# Fitting an antibody to a LuxR family regulator

How does an antibody grip a surface where charged and greasy side chains lie side by side? This site on a LuxR family transcriptional regulator from Actinomycetes is built mostly of strands, and it mixes glutamates and an arginine with valine, isoleucine, proline and tryptophan. A binder has to cover the nonpolar groups while leaving the polar ones with partners or access to water.

Target sequence: MRRKTSLTALARHELEHAMSAASGRSAATVQGGHDRMLRQTVIGIRAGESLKVGESPSEATLQVLTGRVILHSGGRQSPGWIGDLLIVPDAPHSLEAVENSAVLLTVAKRMPALPDLVLAAASDAGLQ

Starting antibody Fv: VH: EVTLKESGPALVKPTQTLTLTCTFSGFSLSDKGMHFGWIRQPPGKALEWLANIYSSNYKVYNPSLKNRLTISKDTSKNQVVLTMTNMDPVDTATYYCARLKQGYFDVWGQGTMVTVSS VL: DIQMTQSPSSLSASVGDRVTITCLASEDIFNLLAWYQQKPGKAPKLLIYAASKLQSGVPSRFSGSGSGTDYTLTISSLQPEDFATYYCQQDRGWAGTFGGGTKVEIK

The two are predicted to dock like this:
Amino acid sequence: MRRKTSLTALARHELEHAMSAASGRSAATVQGGHDRMLRQTVIGIRAGESLKVGESPSEATLQVLTGRVILHSGGRQSPGWIGDLLIVPDAPHSLEAVENSAVLLTVAKRMPALPDLVLAAASDAGLQ
Amino acid sequence: EVTLKESGPALVKPTQTLTLTCTFSGFSLSDKGMHFGWIRQPPGKALEWLANIYSSNYKVYNPSLKNRLTISKDTSKNQVVLTMTNMDPVDTATYYCARLKQGYFDVWGQGTMVTVSS
Amino acid sequence: DIQMTQSPSSLSASVGDRVTITCLASEDIFNLLAWYQQKPGKAPKLLIYAASKLQSGVPSRFSGSGSGTDYTLTISSLQPEDFATYYCQQDRGWAGTFGGGTKVEIK
Repeated sequence: MRRKTSLTALARHELEHAMSAASGRSAATVQGGHDRMLRQTVIGIRAGESLKVGESPSEATLQVLTGRVILHSGGRQSPGWIGDLLIVPDAPHSLEAVENSAVLLTVAKRMPALPDLVLAAASDAGLQ
Repeated sequence: EVTLKESGPALVKPTQTLTLTCTFSGFSLSDKGMHFGWIRQPPGKALEWLANIYSSNYKVYNPSLKNRLTISKDTSKNQVVLTMTNMDPVDTATYYCARLKQGYFDVWGQGTMVTVSS
Repeated sequence: DIQMTQSPSSLSASVGDRVTITCLASEDIFNLLAWYQQKPGKAPKLLIYAASKLQSGVPSRFSGSGSGTDYTLTISSLQPEDFATYYCQQDRGWAGTFGGGTKVEIK
């Protein structure tokens, strides 16, 4: 049985913590670990603050849970607000909180010799 | 203590380009989270949003006017500038600049009336 | 492109009356709605943000409510200084849209 996490409640909690933090940011990992491929992190960001999202060798997305953000990369700007999903480019980028914001960052880490068994298992389960 | 003031011509001829400047005090454009917009109001008519500029220089324009509008900022002069091309008598309005905070305009300038006529 | 329908376009009321003004959005705006008051010859003033949160310095007789597509501004007991035009504004997209306004006049 999988445990359930309220992203709405966690977003509120992380943003409240970010408001009082010296950095203006706060994060909580929802799913992941050192030896896991999928990582999901809720990040609260105080209005006016930015988060540098470094170069990633993996695929990543940002879901805006509350507030309004701008994803900056290579001179391009991708706006997002509540309900939007932003695709994180494979390049250096930063996330700016235009308002007090919370996002869900999802990262799929690459594996050097990964068989495609994970996708095949999911396809088998879904096609029946 | 945060104040905004619009400046520009009171009279513009049809087809000319309007340039409006918003000058503000009580903060610096280099401060984080300083976002601004322009709104107009024809006499006796409703408010119409024109454009926003964000601290990161991200810009958004009213889609019905986007081909005629340019918004910019000059941090060294603490100014936001709106340019509107090909003016027409229907563009006669009071033009406001305003500070955008958390998606809403919380501080407004007094407005400047621009009349477009021959 | 989110359209805002504000009603009524005008109303007449007496001091002490309870006044309600509505805004309907063409799609869910997730409580991203503001209310502004404008008196003749003056710039608009923010009253309510995020559908229900009162801006600093605004009297408590003003309140905002609603969700989804339907939003309401209520003045619980109208005062002489409240005769003005009221505007809603959605902020769901990056291109905010104002309602057509509601002029509140003395009866």

All structures and binding outcomes here are computed, and none has been tested by experiment. Residues are numbered sequentially along each chain, not by an antibody scheme.

In the starting model, heavy H35, Y54 and Y58 and light W94 cover a patch that includes target I70, P79 and V98. Heavy K32 forms a salt bridge with target E49, and light D91 forms another with target R68. This design is the current lead as we begin.

## 1. Light L32Y

What happens when a leucine in CDR-L1 becomes tyrosine?

Result: The design is predicted to bind more tightly and becomes the current lead. Leucine only grazes target I82, whereas tyrosine rests against target W81. Contact between aromatic rings may outweigh the loss of backbone hydrogen bonds from heavy G103 to target E99 and from light R92 to target W81.

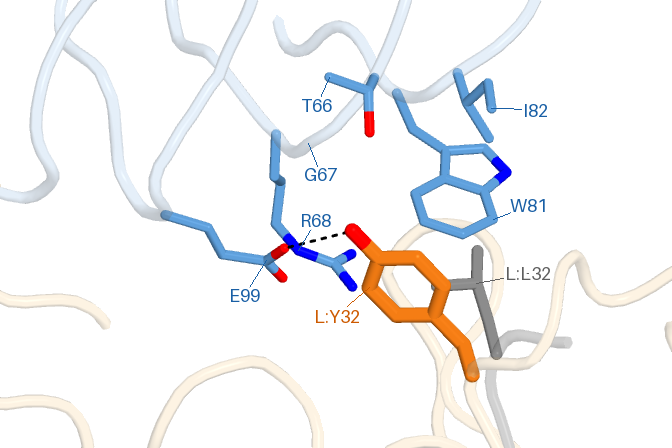
Light L32Y is shown near target R68, W81 and I82, with the old side chain gray, the new one orange and target residues blue. Dashes in these pictures mark polar contacts in a single prediction; some don't hold up in repeat predictions, and the text doesn't count them.

## 2. Heavy Y58E and light Y32F/G93A

How does a glutamate in CDR-H2 fare alongside phenylalanine in CDR-L1 and alanine in CDR-L3?

Result: This combination underperforms badly in silico, and no reliable pose emerges. In the current lead, heavy Y58 lies against target I70, Q77 and P79, light Y32 meets target W81, and light G93 makes a backbone hydrogen bond to target R68. A charge on that largely nonpolar patch could be costly, but the three edits cannot be separated.

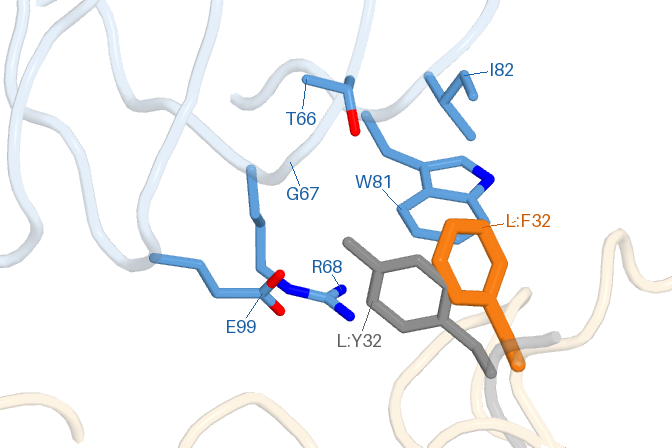
Light Y32F is laid onto the earlier design's pose beside target R68, W81 and I82.

## 3. Heavy K32Y

What if a CDR-H1 lysine trades its charge for a tyrosine ring?

Result: Predicted binding is about the same, so lysine stays. The salt bridge to target E49 goes, but tyrosine still touches target G48 and adds packing and a hydrogen bond with target E96. Elsewhere, light R92 regains its bond to target W81, and heavy Q102 loses contact with target E99. The gains and losses seem to cancel.

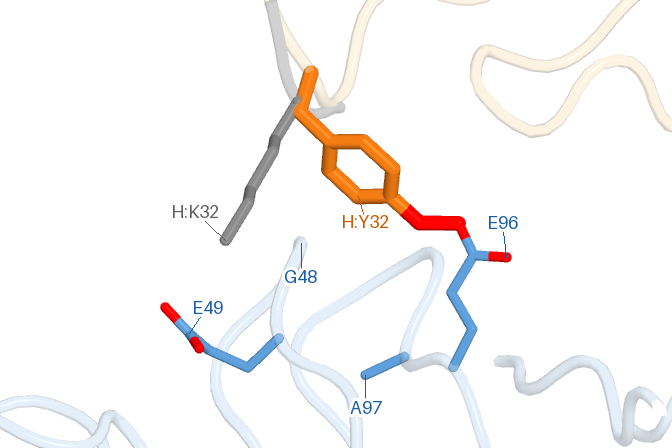
Heavy K32Y appears with target G48, E49 and E96.

## 4. Light F30Y

Does adding a hydroxyl to this CDR-L1 ring matter?

Result: The design ties with the current lead in silico and is set aside. Phenylalanine touches target I82, and tyrosine reaches target W81 as well. An added contact need not improve an interface.

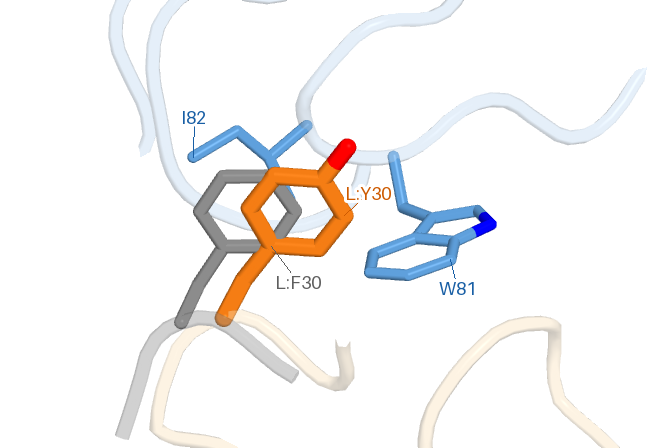
Light F30Y sits beside target W81 and I82.

## 5. Heavy S56N

How does asparagine compare with serine in CDR-H2?

Result: The edit is expected to hurt and is dropped. Serine hydrogen bonds to target E96 and has a backbone hydrogen bond with target Q77. Asparagine bonds to and presses against E96 but loses the Q77 link, which may explain the setback.

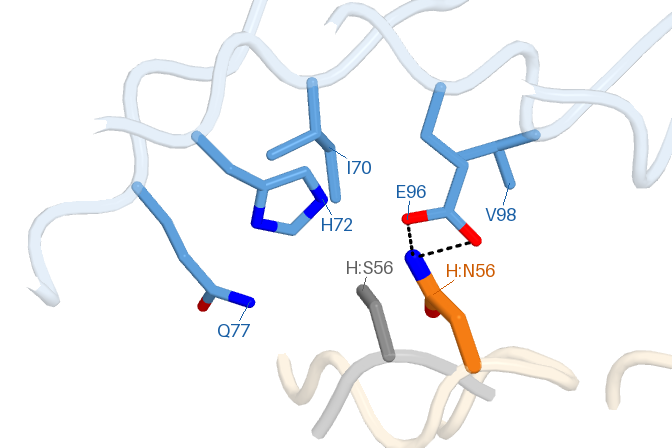
Heavy S56N is drawn with target H72, Q77 and E96.

## 6. Heavy K32H

What does histidine do in place of the CDR-H1 lysine?

Result: Computed binding holds level, and the current lead stands. Histidine keeps the contact with target G48 and gives up the salt bridge to target E49. With tyrosine also tolerated, that charge pair appears to contribute little, as is common when water competes for both partners.

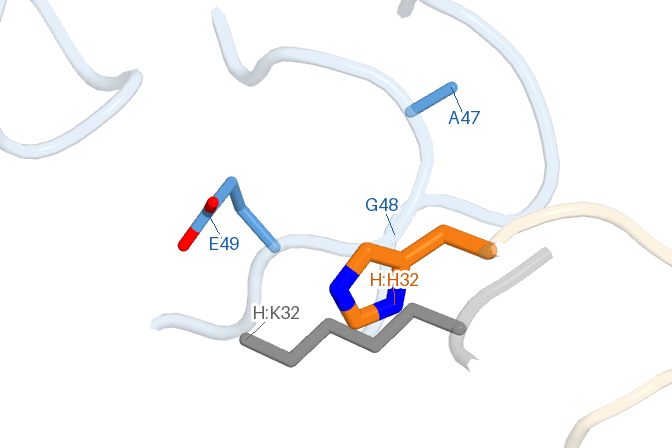
Heavy K32H lies near target A47, G48 and E49.

## 7. Light Y32W

What follows when the CDR-L1 tyrosine becomes tryptophan?

Result: The design is expected to be a far weaker binder, so tyrosine remains. Tyrosine lies against target W81, but the variant cannot be placed with confidence. The double ring may be too bulky, or the hydroxyl may be missed.

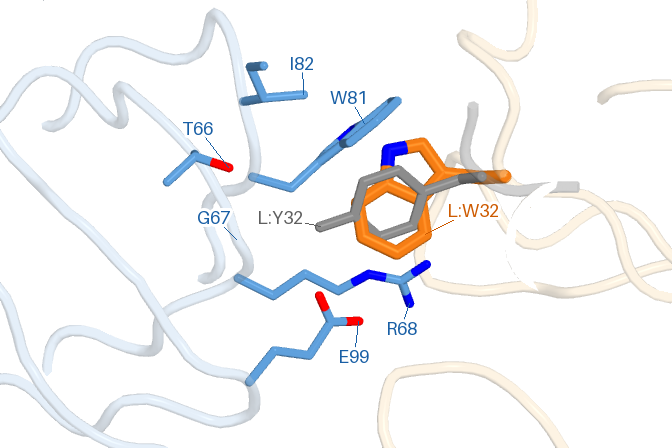
Light Y32W is shown among target R68, W81, I82 and E99.

## 8. Heavy Y54N

How does the interface respond to a small amide in place of a CDR-H2 ring?

Result: The edit is predicted to diminish binding sharply and is discarded. Tyrosine covers target V98, while the asparagine design has no dependable pose. A short polar side chain is probably a poor substitute for a broad ring against valine.

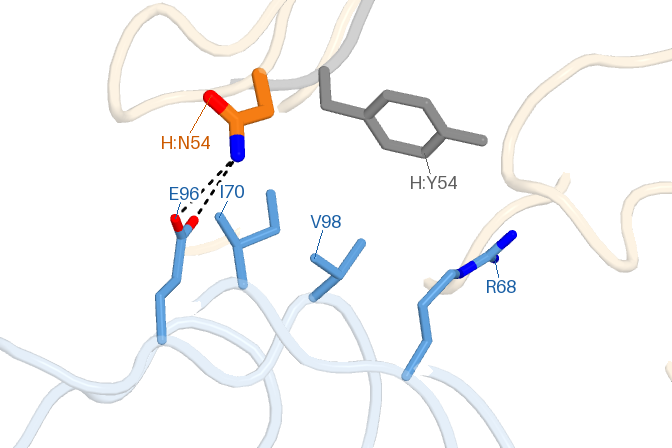
Heavy Y54N appears with target I70, E96 and V98.

## 9. Light I29L

Does moving a side-chain branch in CDR-L1 make a difference?

Result: The edit is expected neither to help nor to hurt, and isoleucine stays. Neither residue touches the target consistently. Heavy Q102 loses its contact with target E99, apparently at little cost.

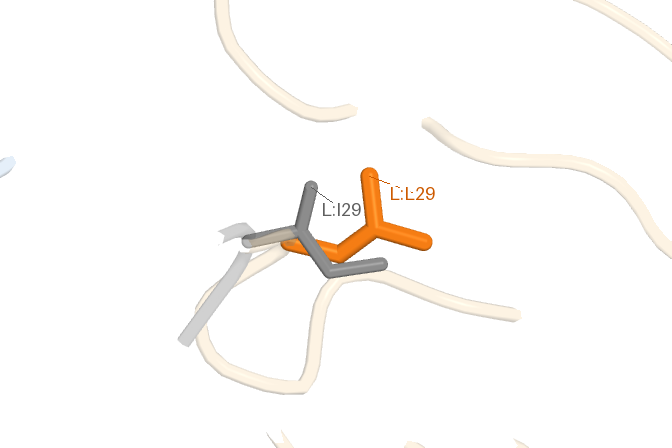
Light I29L is shown with no target residue near enough to draw.

## 10. Heavy S56Q

What happens with glutamine at this CDR-H2 position?

Result: This design outperforms the current lead in silico and replaces it. Glutamine keeps the backbone hydrogen bond with target Q77, exchanges the hydrogen bond to target E96 for one to target S50, and lies against target H72 and E96. One methylene longer than asparagine, it seems able to reach new partners without disturbing the Q77 link. Heavy Y54 also gains contact with target I70, while light F30 leaves target I82.

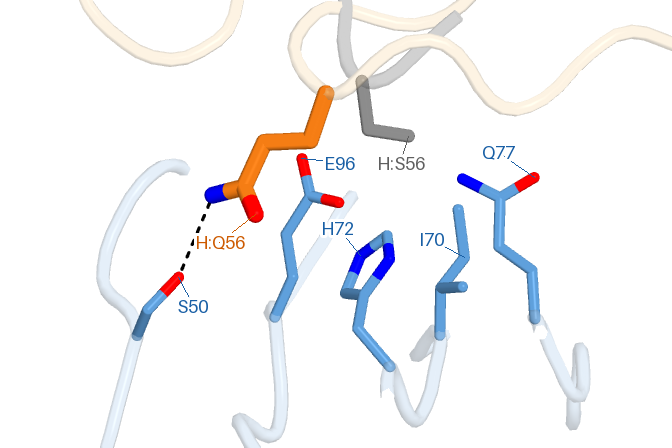
Heavy S56Q is drawn among target S50, H72, Q77 and E96.

## 11. Light Y32L

With that glutamine in place, what does returning to leucine in CDR-L1 do?

Result: The design is predicted to bind more weakly, so tyrosine is kept. In the current lead, tyrosine now leans on target E99. Leucine touches target W81 instead, and heavy Y54 loses target I70. Simply reaching W81 therefore cannot explain the preference for tyrosine, whose shape and hydroxyl may better suit these mixed surroundings.

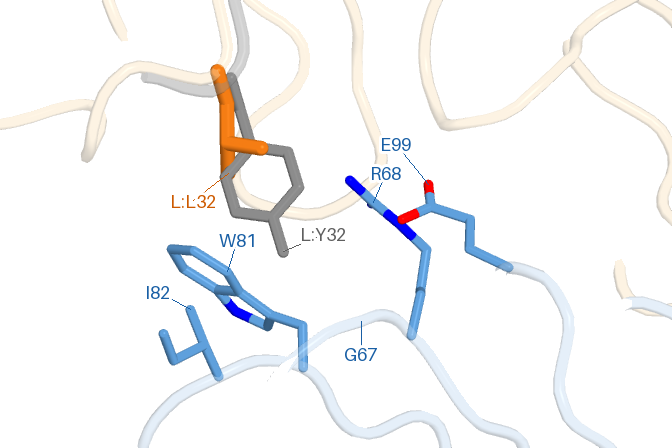
Light Y32L sits near target R68, W81 and E99.

## 12. Light D91S/A95T/G96A

What if CDR-L3 loses a negative charge while two of its small residues grow?

Result: Together the edits are predicted to boost binding, and all three enter the current lead. Serine gives up the salt bridge to target R68 but retains the backbone hydrogen bond. Light positions 95 and 96 make no lasting target contact before or after. Elsewhere, heavy H35 gains a hydrogen bond to the backbone of target V98, and light W94 reaches target G80. The loop may settle differently, though no single edit can take the credit.

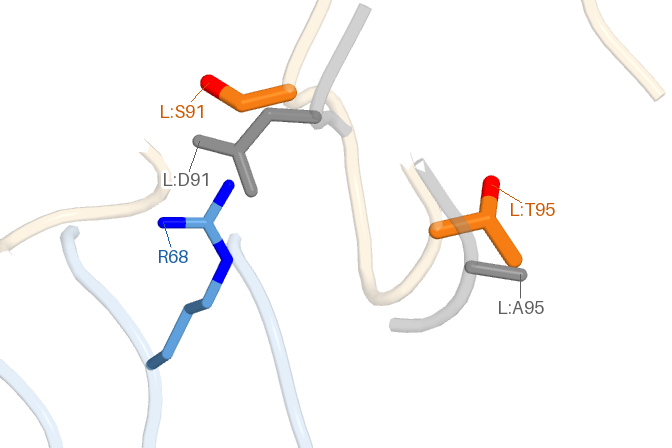
Light D91S/A95T is shown with target R68.

## 13. Heavy Q56Y and light F30W/G93W

How do large aromatic side chains fare across CDR-H2, CDR-L1 and CDR-L3?

Result: They are expected to hurt greatly, and none is kept. In the current lead, heavy Q56 hydrogen bonds with target S50, H72 and Q77, light F30 just brushes target W81, and light G93 has its backbone bond to target R68. The variant gives no trustworthy pose. Crowding at the glycine is plausible, but any of the edits could be responsible.

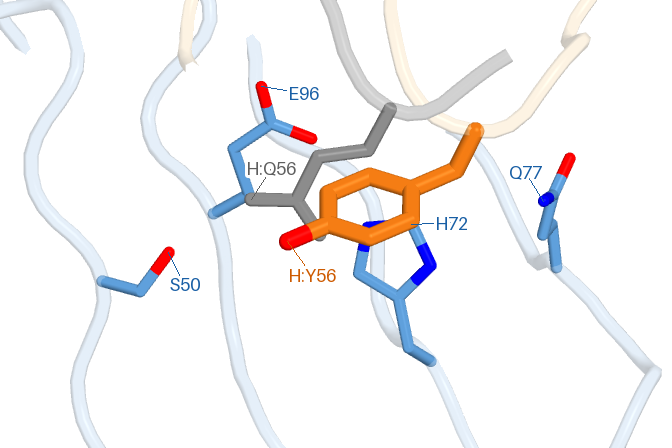
Heavy Q56Y appears beside target S50, H72, Q77 and E96.

## 14. Heavy Q56S/Y58F and light S91D

What comes of restoring two starting residues while removing a CDR-H2 tyrosine's hydroxyl?

Result: The design underperforms in silico, leaving the current lead in place. Heavy S56 regains its bond to target E96 but loses target S50 and H72. Heavy F58 keeps the ring's contacts, and light D91 recovers the salt bridge to target R68. Given design 10, losing glutamine probably contributes, and the restored charge pair does not rescue the combination.

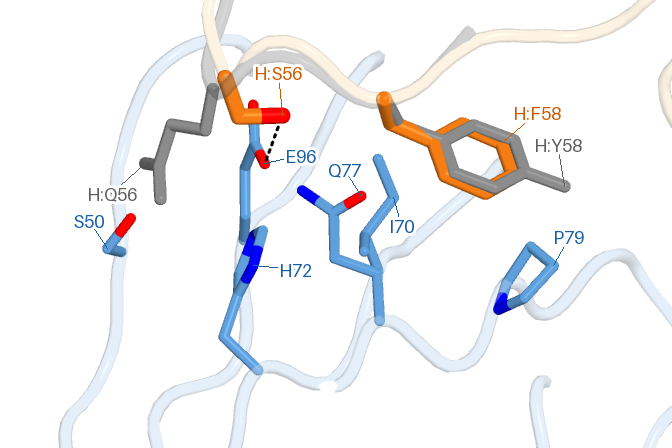
Heavy Q56S/Y58F is drawn with target S50, I70, H72, Q77, P79 and E96.

## 15. Heavy Y58F

What does that CDR-H2 phenylalanine do alone?

Result: Predicted binding is essentially unchanged, and tyrosine stays. Either ring covers target I70, Q77 and P79, so the hydroxyl looks dispensable. This points to one or both reversions as the cause of the decline in design 14.

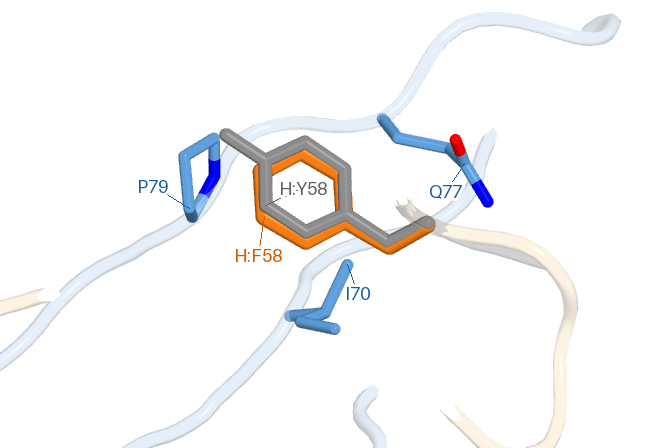
Heavy Y58F lies beside target I70, Q77 and P79.

## 16. Heavy Y54N

Does this asparagine behave differently now that CDR-H2 and CDR-L3 have changed?

Result: Again the design is predicted to bind far more weakly and is rejected. The ring that covers target V98 is gone, and no convincing pose is found. The same outcome in two backgrounds suggests that this tyrosine is an anchor.

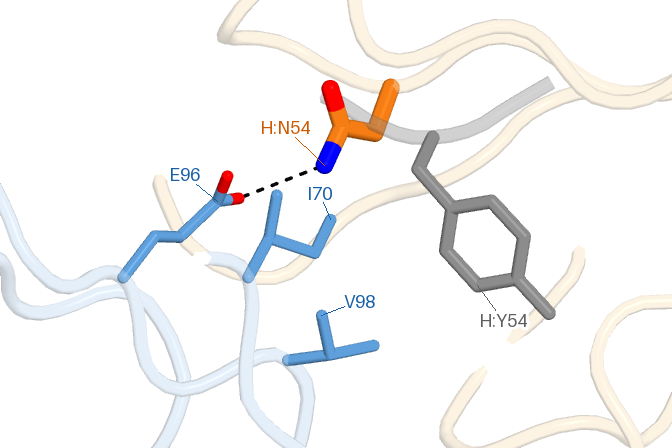
Heavy Y54N is shown near target I70, E96 and V98.

## 17. Heavy Q56T

How does threonine compare with the CDR-H2 glutamine?

Result: A much weaker binder is expected, so glutamine stays. Threonine touches target E96 but loses the hydrogen bonds to target S50, H72 and Q77. Shortness alone seems an incomplete explanation, since serine keeps the Q77 link. Branching next to the backbone may also shift the loop.

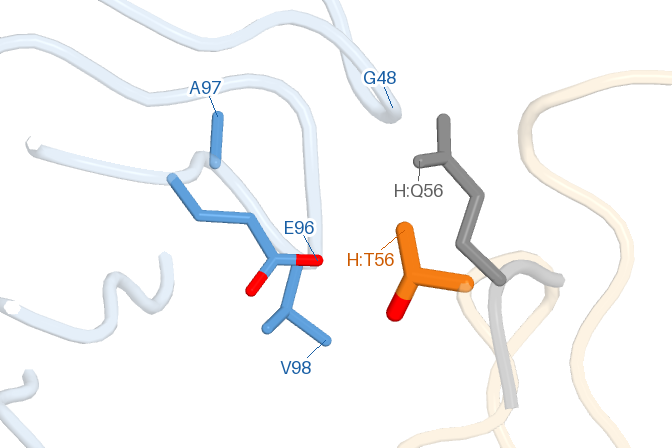
Heavy Q56T is shown with the old binder laid onto the new pose, near target G48, E96, A97 and V98.

## What this target wants

The best overall is design 12, which carries heavy S56Q and light L32Y/D91S/A95T/G96A. It is predicted to bind far more tightly than the start, with a confidently modelled interface.

Final sequence: VH: EVTLKESGPALVKPTQTLTLTCTFSGFSLSDKGMHFGWIRQPPGKALEWLANIYSQNYKVYNPSLKNRLTISKDTSKNQVVLTMTNMDPVDTATYYCARLKQGYFDVWGQGTMVTVSS VL: DIQMTQSPSSLSASVGDRVTITCLASEDIFNYLAWYQQKPGKAPKLLIYAASKLQSGVPSRFSGSGSGTDYTLTISSLQPEDFATYYCQQSRGWTATFGGGTKVEIK

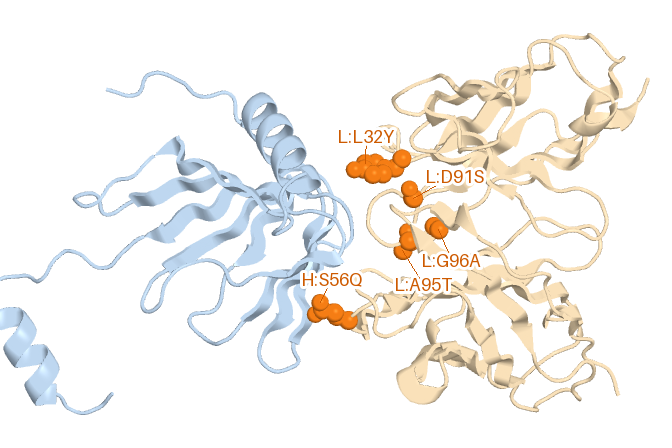
The whole complex shows the target in pale blue and the binder in pale orange, with side chains that differ from the start as orange spheres.

The predictions favor aromatic cover for the target's nonpolar patch: tyrosine at heavy 54 over target V98, and tyrosine or phenylalanine at heavy 58 over target I70 and P79. Light W94 and heavy H35 complete this cover in the model, although neither is varied. At light 32, which ends up against target R68 and W81, tyrosine is preferred to both leucine and tryptophan.

Among polar contacts, the predictions favor glutamine at heavy 56, which reaches target S50 and H72 while preserving the backbone bond with target Q77. Target R68 is held by backbone hydrogen bonds from light S91 and G93, with light S91, T95 and A96 favored as a set. Salt bridges to target E49 and R68 appear optional, and heavy 32, light 29 and light 30 tolerate some variation.

The edits to avoid, by these predictions, are asparagine at heavy 54, asparagine or threonine at heavy 56, and tryptophan at light 32. A charge at heavy 58 or a side chain at light 93 also deserves caution, though the evidence there comes only from combined edits.